The target is a bacterial cold-shock protein, or possibly one domain of it, with the sequence: MKKLLLIISVLLLTQSALAAKQEYSCDDGKRYCKEMRSCEEAKFYLNQCGVGRLDRDKDGVPCESICR

The binder is an antibody Fv, numbered sequentially along each chain, and it starts as: VH: QVQLPESGPRLVKPSETLSLTCSVSGESVNNRYAWWTWIRQHPGKGLEWIGNIFHTGTTLYSPSLKTRLTISIDTSKNQFYLRLNSATAADTAVYYCARKAGIYLGGIYVTLVIDVWGQGTTVTVSS VL: DIVMTQSPLSLPVTPGEPASISCRSSQSLVDSDGDSRLDWYLQKPGQSPQLLIYLASIRFSGVPDRFSGSGSGTYFTLKISRVEAEDVGVYYCMQDLNRLLTFGQGTKVEIK

This is the structural model for those sequences.
């Protein structure tokens, strides 16, 4: 039971990551919080695309006004 | 204490692929606050940026090299790589790997800079 | 591509005297935060490049205060108030406005 729930959780996280990757692209030149339409988008650019300026205080949460 | 030695063949024949390895020590390449960078310097000329790679595999390539260029990363080996296809004499250069990392002042992000450079390795493209 | 043009390309200097190097960009380097995305590097003979100045005017850690950077937009200057023998080498400006980096041609500073 516990191992099956863990496997299902990992599969769900993997599908969510793939969907987010397909919806957003690192090639569009977005670099600033004002260009982000959602917290999910800001997280994609920070975590996948390496746009470190989105996390100015280095706490892992980009664009605080959007991701509160 | 972060070191970035470059390695690979020093002689490459025209039309073949130029391949280099950067072996990172003192830090993990799995670093969300840094980019791993290739830069080259032609004989008697200046520096030319080649490209960057993030630990997720996301790349940025110089537009002039993009069609021949592949940069890749292996976090388990703590290495990143340069492949430049269809080499010509114009690719003869000293190749550097480097780290482009965040500067934080008082815990606040300021910018990204190239703050650590490898020693450089000379690659000659000649028949 | 943002083209970076340095002047002069060769700069013979006498130790103890000032030196000045200019860098011009083909377009403004001011980002949306109002910072000019221009860095200066020095490559001493036989060495790898090292960072001197970032964001046009901020000295990197450990860089002597005889080095100063100024300028904004499209025109930038690196100054050495009193050149020392260890300051010889090739100086490069570099832009990072769009994450597609470009360098100037370099200015070779040497003792005359």
């Amino acid at each position: 039971m516990k191992k099956l729930l863990l496997i299902i959780s990992v599969l769900l996280l993997t599908q969510s990551a793939l969907a987010a990757k397909q919806e957003y692209s690192c090639d569009d030149g977005k670099r600033y919080c004002k260009e982000m339409r959602s917290c999910e988008e800001a997280k994609f650019y920070l975590n996948q695309c390496g746009v470190g300026r989105l996390d100015r205080d280095k706490d892992g949460v980009p664009c605080e006004s959007i991701c509160r | 204490q972060v070191q970035l030695p470059e390695s690979g063949p020093r002689l490459v024949k025209p039309s073949e692929t130029l391949s280099l390895t950067c072996s990172v020590s003192g830090e993990s390449v799995n670093n969300r606050y840094a980019w791993w960078t290739w830069i080259r310097q032609h004989p008697g000329k200046g520096l030319e940026w080649i490209g960057n790679i993030f630990h997720t595999g996301t790349t940025l390539y110089s537009p002039s090299l993009k069609t021949r260029l592949t940069i890749s990363i292996d976090t388990s080996k703590n290495q990143f790589y340069l492949r430049l296809n269809s080499a010509t004499a114009a690719d003869t250069a000293v190749y550097y790997c480097a780290r482009k990392a965040g500067i934080y002042l008082g815990g606040i992000y300021v910018t990204l800079v190239i703050d650590v450079w490898g020693q450089g390795t000379t690659v000659t493209v000649s028949s | 591509d943002i083209v970076m043009t340095q002047s002069p390309l060769s700069l013979p200097v006498t130790p103890g005297e000032p030196a000045s190097i200019s860098c011009r960009s083909s377009q403004s380097l001011v980002d949306s935060d109002g910072d000019s995305r221009l860095d200066w590097y020095l490559q001493k003979p036989g060495q790898s490049p090292q960072l001197l100045i970032y964001l046009a005017s901020i000295r990197f850690s450990g860089v002597p205060d005889r080095f100063s950077g100024s300028g904004s937009g499209t025109y930038f200057t690196l100054k050495i108030s009193r050149v020392e023998a260890e300051d010889v080498g090739v100086y490069y400006c570099m832009q990072d406005l769009n994450r597609l980096l470009t360098f100037g041609q370099g200015t070779k500073v040497e003792i005359k």

The site spans helices and loops. It includes a stretch of the target from L46 to G50, a charged run from R53 to K58, and a patch around R31 and Y32. Every structure here is computed, and every verdict on binding comes from a prediction about the interface, with nothing measured.

The first mutant combines heavy-chain Y33F and F54I with light-chain N98H. Y33 rests against the target's K58, F54 covers its Q48, C49 and G50, and N98 grazes its R31. Given these mutations, the binder is predicted to bind far worse than the starting design. No reliable pose emerges, so the cause is uncertain, though isoleucine may cover less than the flat ring does.

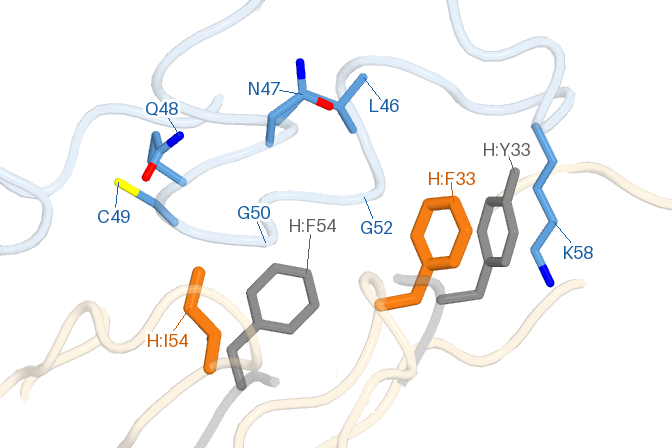
Heavy-chain F54I and Y33F near target Q48, C49, G50 and K58, with old side chains gray, new ones orange and target residues blue. The close-ups each come from a single predicted structure, whose polar contacts are dashed; a bond that most other predictions lack is treated as absent in the text.

Heavy-chain W35T and T56Y come next, with light-chain L97E. All replace residues that hydrogen-bond to the target: W35 at G50, T56 at Q48 and L97 at R31. Together they confer greatly diminished predicted binding. The mutant cannot be placed with confidence; threonine may leave a gap, or tyrosine may crowd the target.

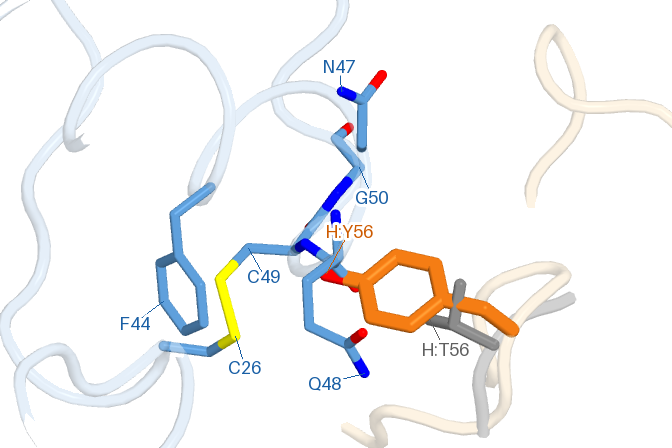
Heavy-chain T56Y near target Q48 and C49, laid onto the earlier design's pose.

Another mutant carries heavy-chain W35L, T56L and Y109Q. W35 and T56 hold the Q48–G50 stretch, while Y109 lies against the target's G52, R53 and R56. The modelled interaction roughly matches that of the starting design, which is retained. The pose shifts, L35 hardly reaches the target and L56 loses steady contact. Q109, however, hydrogen-bonds to the backbone of G52 and R53, which may help offset those losses.

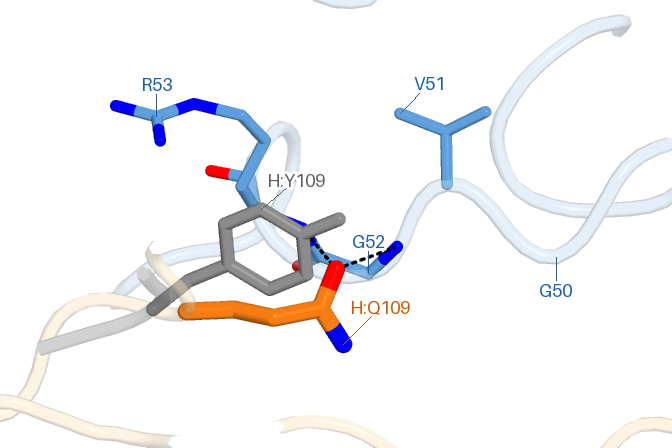
Heavy-chain Y109Q near target G52 and R53, with the old binder laid onto the new pose.

Heavy-chain G107N is paired with light-chain D31G and S32R. G107 skims the target's R56 and D57, D31 skims its Y32 and R53, and S32 leans on Y32. These mutations severely compromise predicted affinity and leave no dependable pose. Removing an acid and adding an arginine plausibly suits this basic patch poorly.

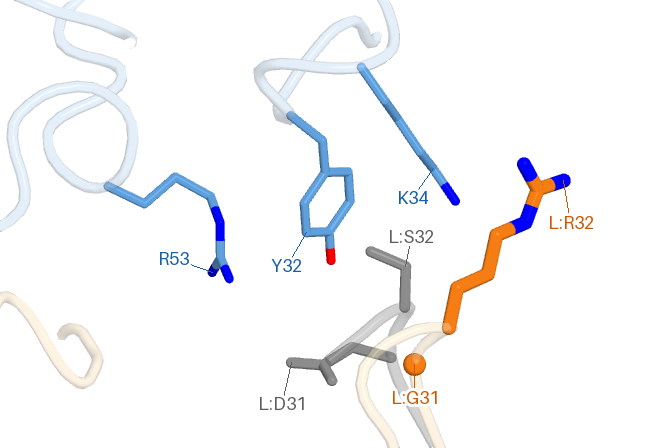
Light-chain S32R and D31G near target Y32, K34 and R53, laid onto the earlier design's pose.

Light-chain S32D alters the same neighbour of the target's Y32, alongside heavy-chain T111G and I114M, at positions without steady contact. This mutant's computed hold is firmer, and all three mutations are carried forward. D32 keeps the contact with Y32 and forms a salt bridge with the target's K34. Charge pairing is a plausible reason, although indirect effects of the heavy-chain mutations cannot be excluded.

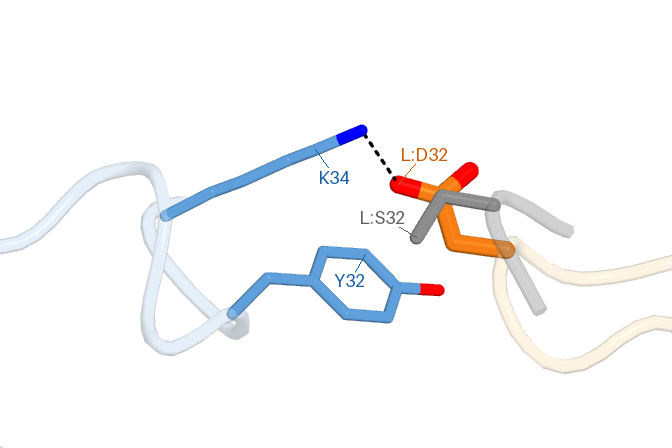
Light-chain S32D beside target Y32 and K34.

Heavy-chain F54Y and T56S alter residues that meet the target's Q48, and light-chain L97Q alters a residue whose backbone bonds to its R31. With them, the binder is expected to bind far worse than the best design so far. No trustworthy pose explains this, but the added hydroxyl at position 54 may fit badly.

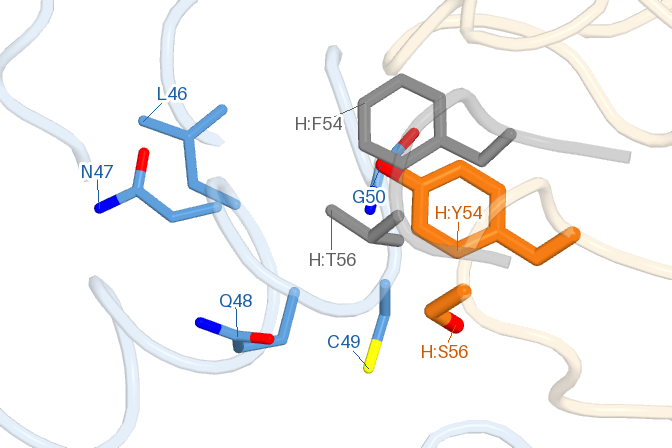
Heavy-chain F54Y and T56S near target Q48, C49 and G50.

Within the third heavy-chain loop, Y104F, G107L and I108L are combined. Y104 lies against the target's K58, and the other two brush its R56. Judged against the best design so far, they confer much poorer predicted binding. F104 still meets K58, and L108 sits closer against R56, so the contacts do not explain the loss.

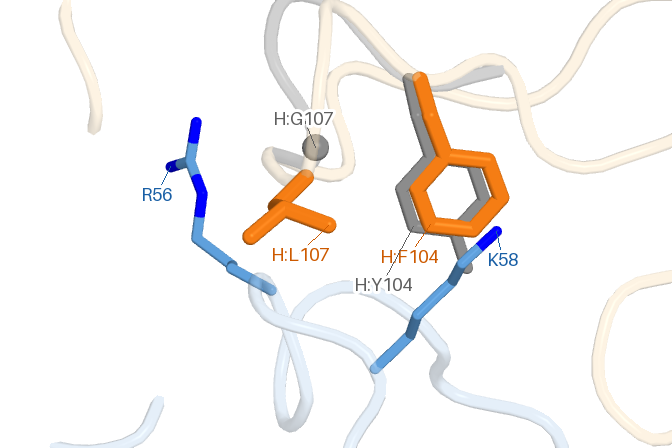
Heavy-chain Y104F and G107L near target R56 and K58.

Heavy-chain T56K accompanies light-chain D31E and N98L. T56 hydrogen-bonds to the target's Q48 backbone, D31 now pairs with its R53, and N98 grazes its R31. The modelled interaction is far weaker. E31 forms salt bridges with both R31 and R53, but K56 loses the hydrogen bond and heavy-chain T58 leaves the target's C49. Extra charge pairing apparently cannot make up for the other changes.

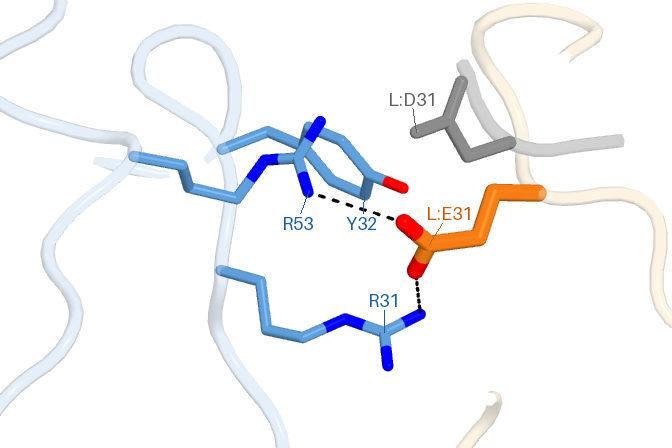
Light-chain D31E near target R31, Y32 and R53.

Heavy-chain Y33F and F54L, with light-chain N98S, revisit the residues facing the target's K58, Q48–G50 and R31, respectively. They sharply compromise predicted affinity, and the pose is unresolved. Because this mutant shares Y33F with the first, the missing hydroxyl remains as much a suspect as the missing ring at position 54.

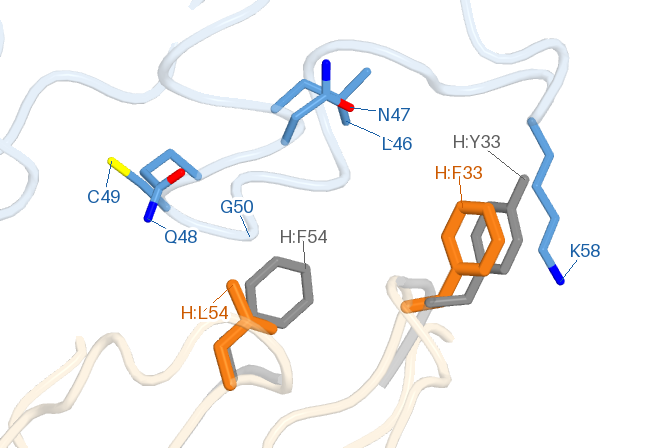
Heavy-chain F54L and Y33F near target Q48, C49, G50 and K58.

The next mutant has heavy-chain R32D, H55K and Y104L. R32 hydrogen-bonds to the target's N47, H55 just reaches that residue, and Y104 meets its K58. The computed hold is much looser, with no convincing pose. Aspartate may be too short to reach N47, and leucine offers K58 no aromatic face.

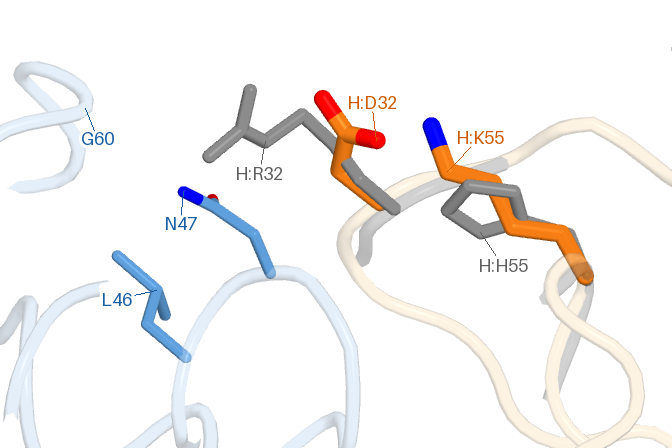
Heavy-chain R32D and H55K near target L46 and N47, laid onto the earlier design's pose.

Heavy-chain R32Y and F54W, with light-chain D32M, replace the partners of the target's N47, Q48–G50 and K34, respectively. So altered, the binder is predicted to bind far worse. It cannot be positioned reliably; tryptophan may be too bulky, and methionine may be too long to sit beside the target's Y32.

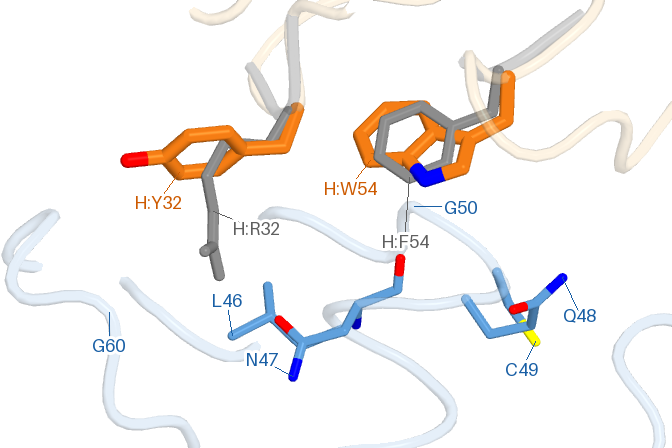
Heavy-chain F54W and R32Y near target N47, Q48, C49 and G50, laid onto the earlier design's pose.

Heavy-chain Y104F, facing the target's K58, is tried with light-chain L97I and R99F. L97 bonds through its backbone to the target's R31, which R99 now only brushes. The combination confers greatly diminished predicted binding. F104 keeps its contact and F99 settles against R31, but I97 loses the hydrogen bond. That loss, or the absent tyrosine hydroxyl, may be responsible.

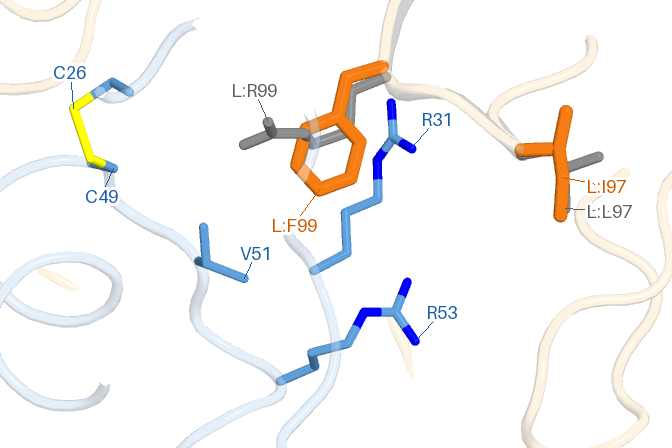
Light-chain R99F and L97I near target R31, C49 and V51.

Heavy-chain T58V and G102N are joined by light-chain R99L. T58 touches the target's C26 and C49 and hydrogen-bonds to its Q48 backbone, G102 has no steady partner, and R99 brushes its R31. The modelled interaction is stronger, and this becomes the best design so far. V58 retains only the C26 contact, while N102 grazes the target's G52 and L99 grazes R31. The contacts reveal no clear gain, though removing a positive charge beside R31 may help.

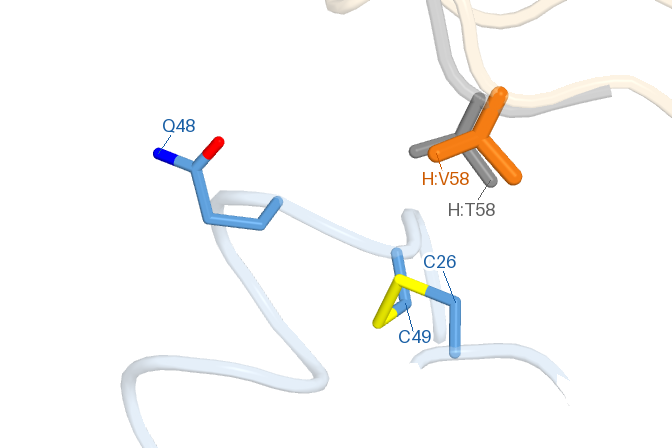
Heavy-chain T58V near target C26, Q48 and C49.

Heavy-chain F54I, over the Q48–G50 stretch, is combined with light-chain D32K and D33E. D32 pairs with the target's K34, and D33 with its R53 and R56. These mutations heavily compromise predicted affinity. E33 preserves its salt bridges and K32 finds the target's E35, but I54 touches only C49. The reduced coverage is a likely contributor.

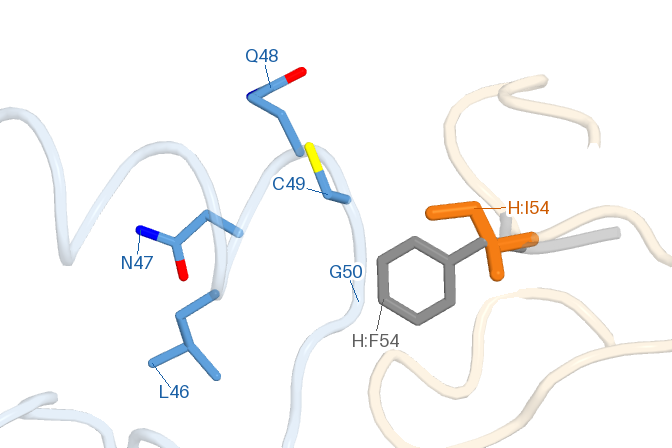
Heavy-chain F54I near target Q48, C49 and G50.

Heavy-chain Y33R, I108G and Y109W alter residues along the target's charged run: Y33 at K58, I108 lightly at R56, and Y109 across G52, R53 and R56. The computed hold is far looser, and no credible pose is found. Arginine facing K58 could be repelled, and tryptophan may not fit.

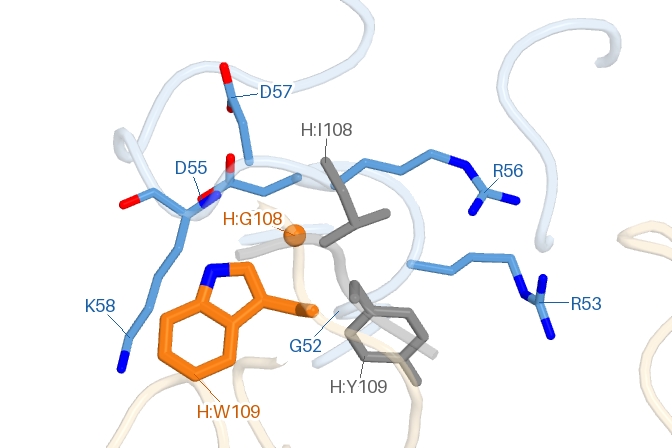
Heavy-chain Y109W and I108G near target G52, R53 and R56, laid onto the earlier design's pose.

Heavy-chain L60H comes with light-chain D32N and R37L. L60 has no steady contact, D32 meets the target's Y32 and K34, and R37 sits near its like-charged R53. Given these mutations, the binder is predicted to bind better, and they are kept. N32 gives up the salt bridge but hydrogen-bonds to Y32 through its backbone, and heavy-chain R32 regains its bond to the target's N47. Neither H60 nor L37 makes steady contact, so relief of repulsion from R53 is a plausible, unisolated cause.

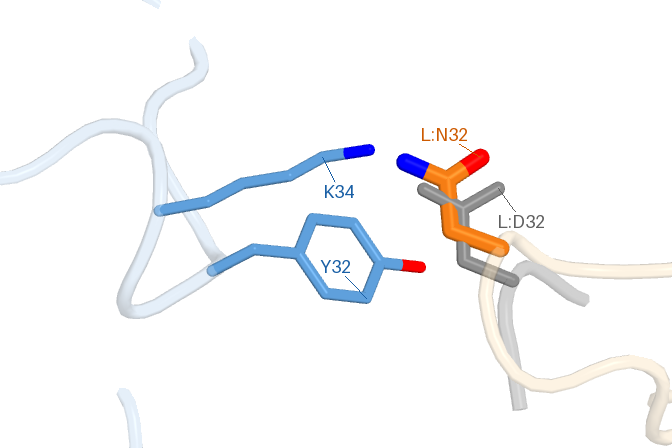
Light-chain D32N beside target Y32 and K34.

This mutant is the best overall and is predicted to bind far better than the start. It carries heavy-chain T58V, L60H, G102N, T111G and I114M, and light-chain S32N, R37L and R99L: VH: QVQLPESGPRLVKPSETLSLTCSVSGESVNNRYAWWTWIRQHPGKGLEWIGNIFHTGVTHYSPSLKTRLTISIDTSKNQFYLRLNSATAADTAVYYCARKANIYLGGIYVGLVMDVWGQGTTVTVSS VL: DIVMTQSPLSLPVTPGEPASISCRSSQSLVDNDGDSLLDWYLQKPGQSPQLLIYLASIRFSGVPDRFSGSGSGTYFTLKISRVEAEDVGVYYCMQDLNLLLTFGQGTKVEIK

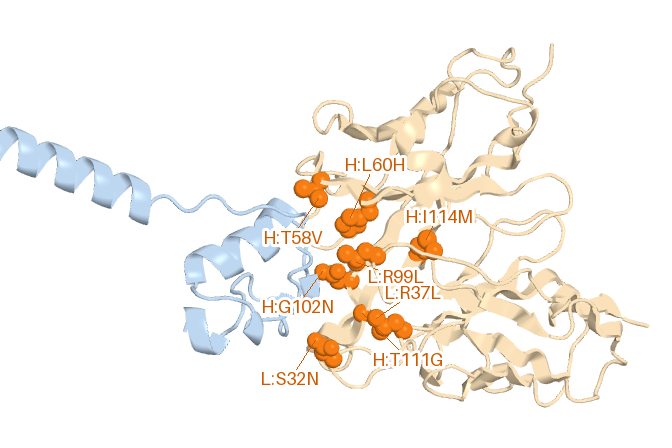
The final complex, with the target pale blue, the binder pale orange and side chains that differ from the start as orange spheres.

Because the mutations always come in groups, the advice for any one position is an inference. The predictions favor phenylalanine at heavy-chain 54 over the target's Q48–G50 stretch, and tyrosines at heavy-chain 33 and 104 against its K58; every mutant altering these fares far worse. Heavy-chain R32 reaches the target's N47 and V58 meets its C26. Heavy-chain W35, T56 and Y109 supply packing and hydrogen bonds to the target's backbone, although one joint replacement is tolerated in a shifted pose.

On the light chain, the predictions favor aspartates at 31 and 33 opposite the target's R53, asparagine or aspartate at 32 beside its Y32, and leucines at 97 and 99 near its R31. They disfavor positive charges near the target's arginines, long side chains at light-chain 32, and giving up aromatic coverage for the sake of new salt bridges.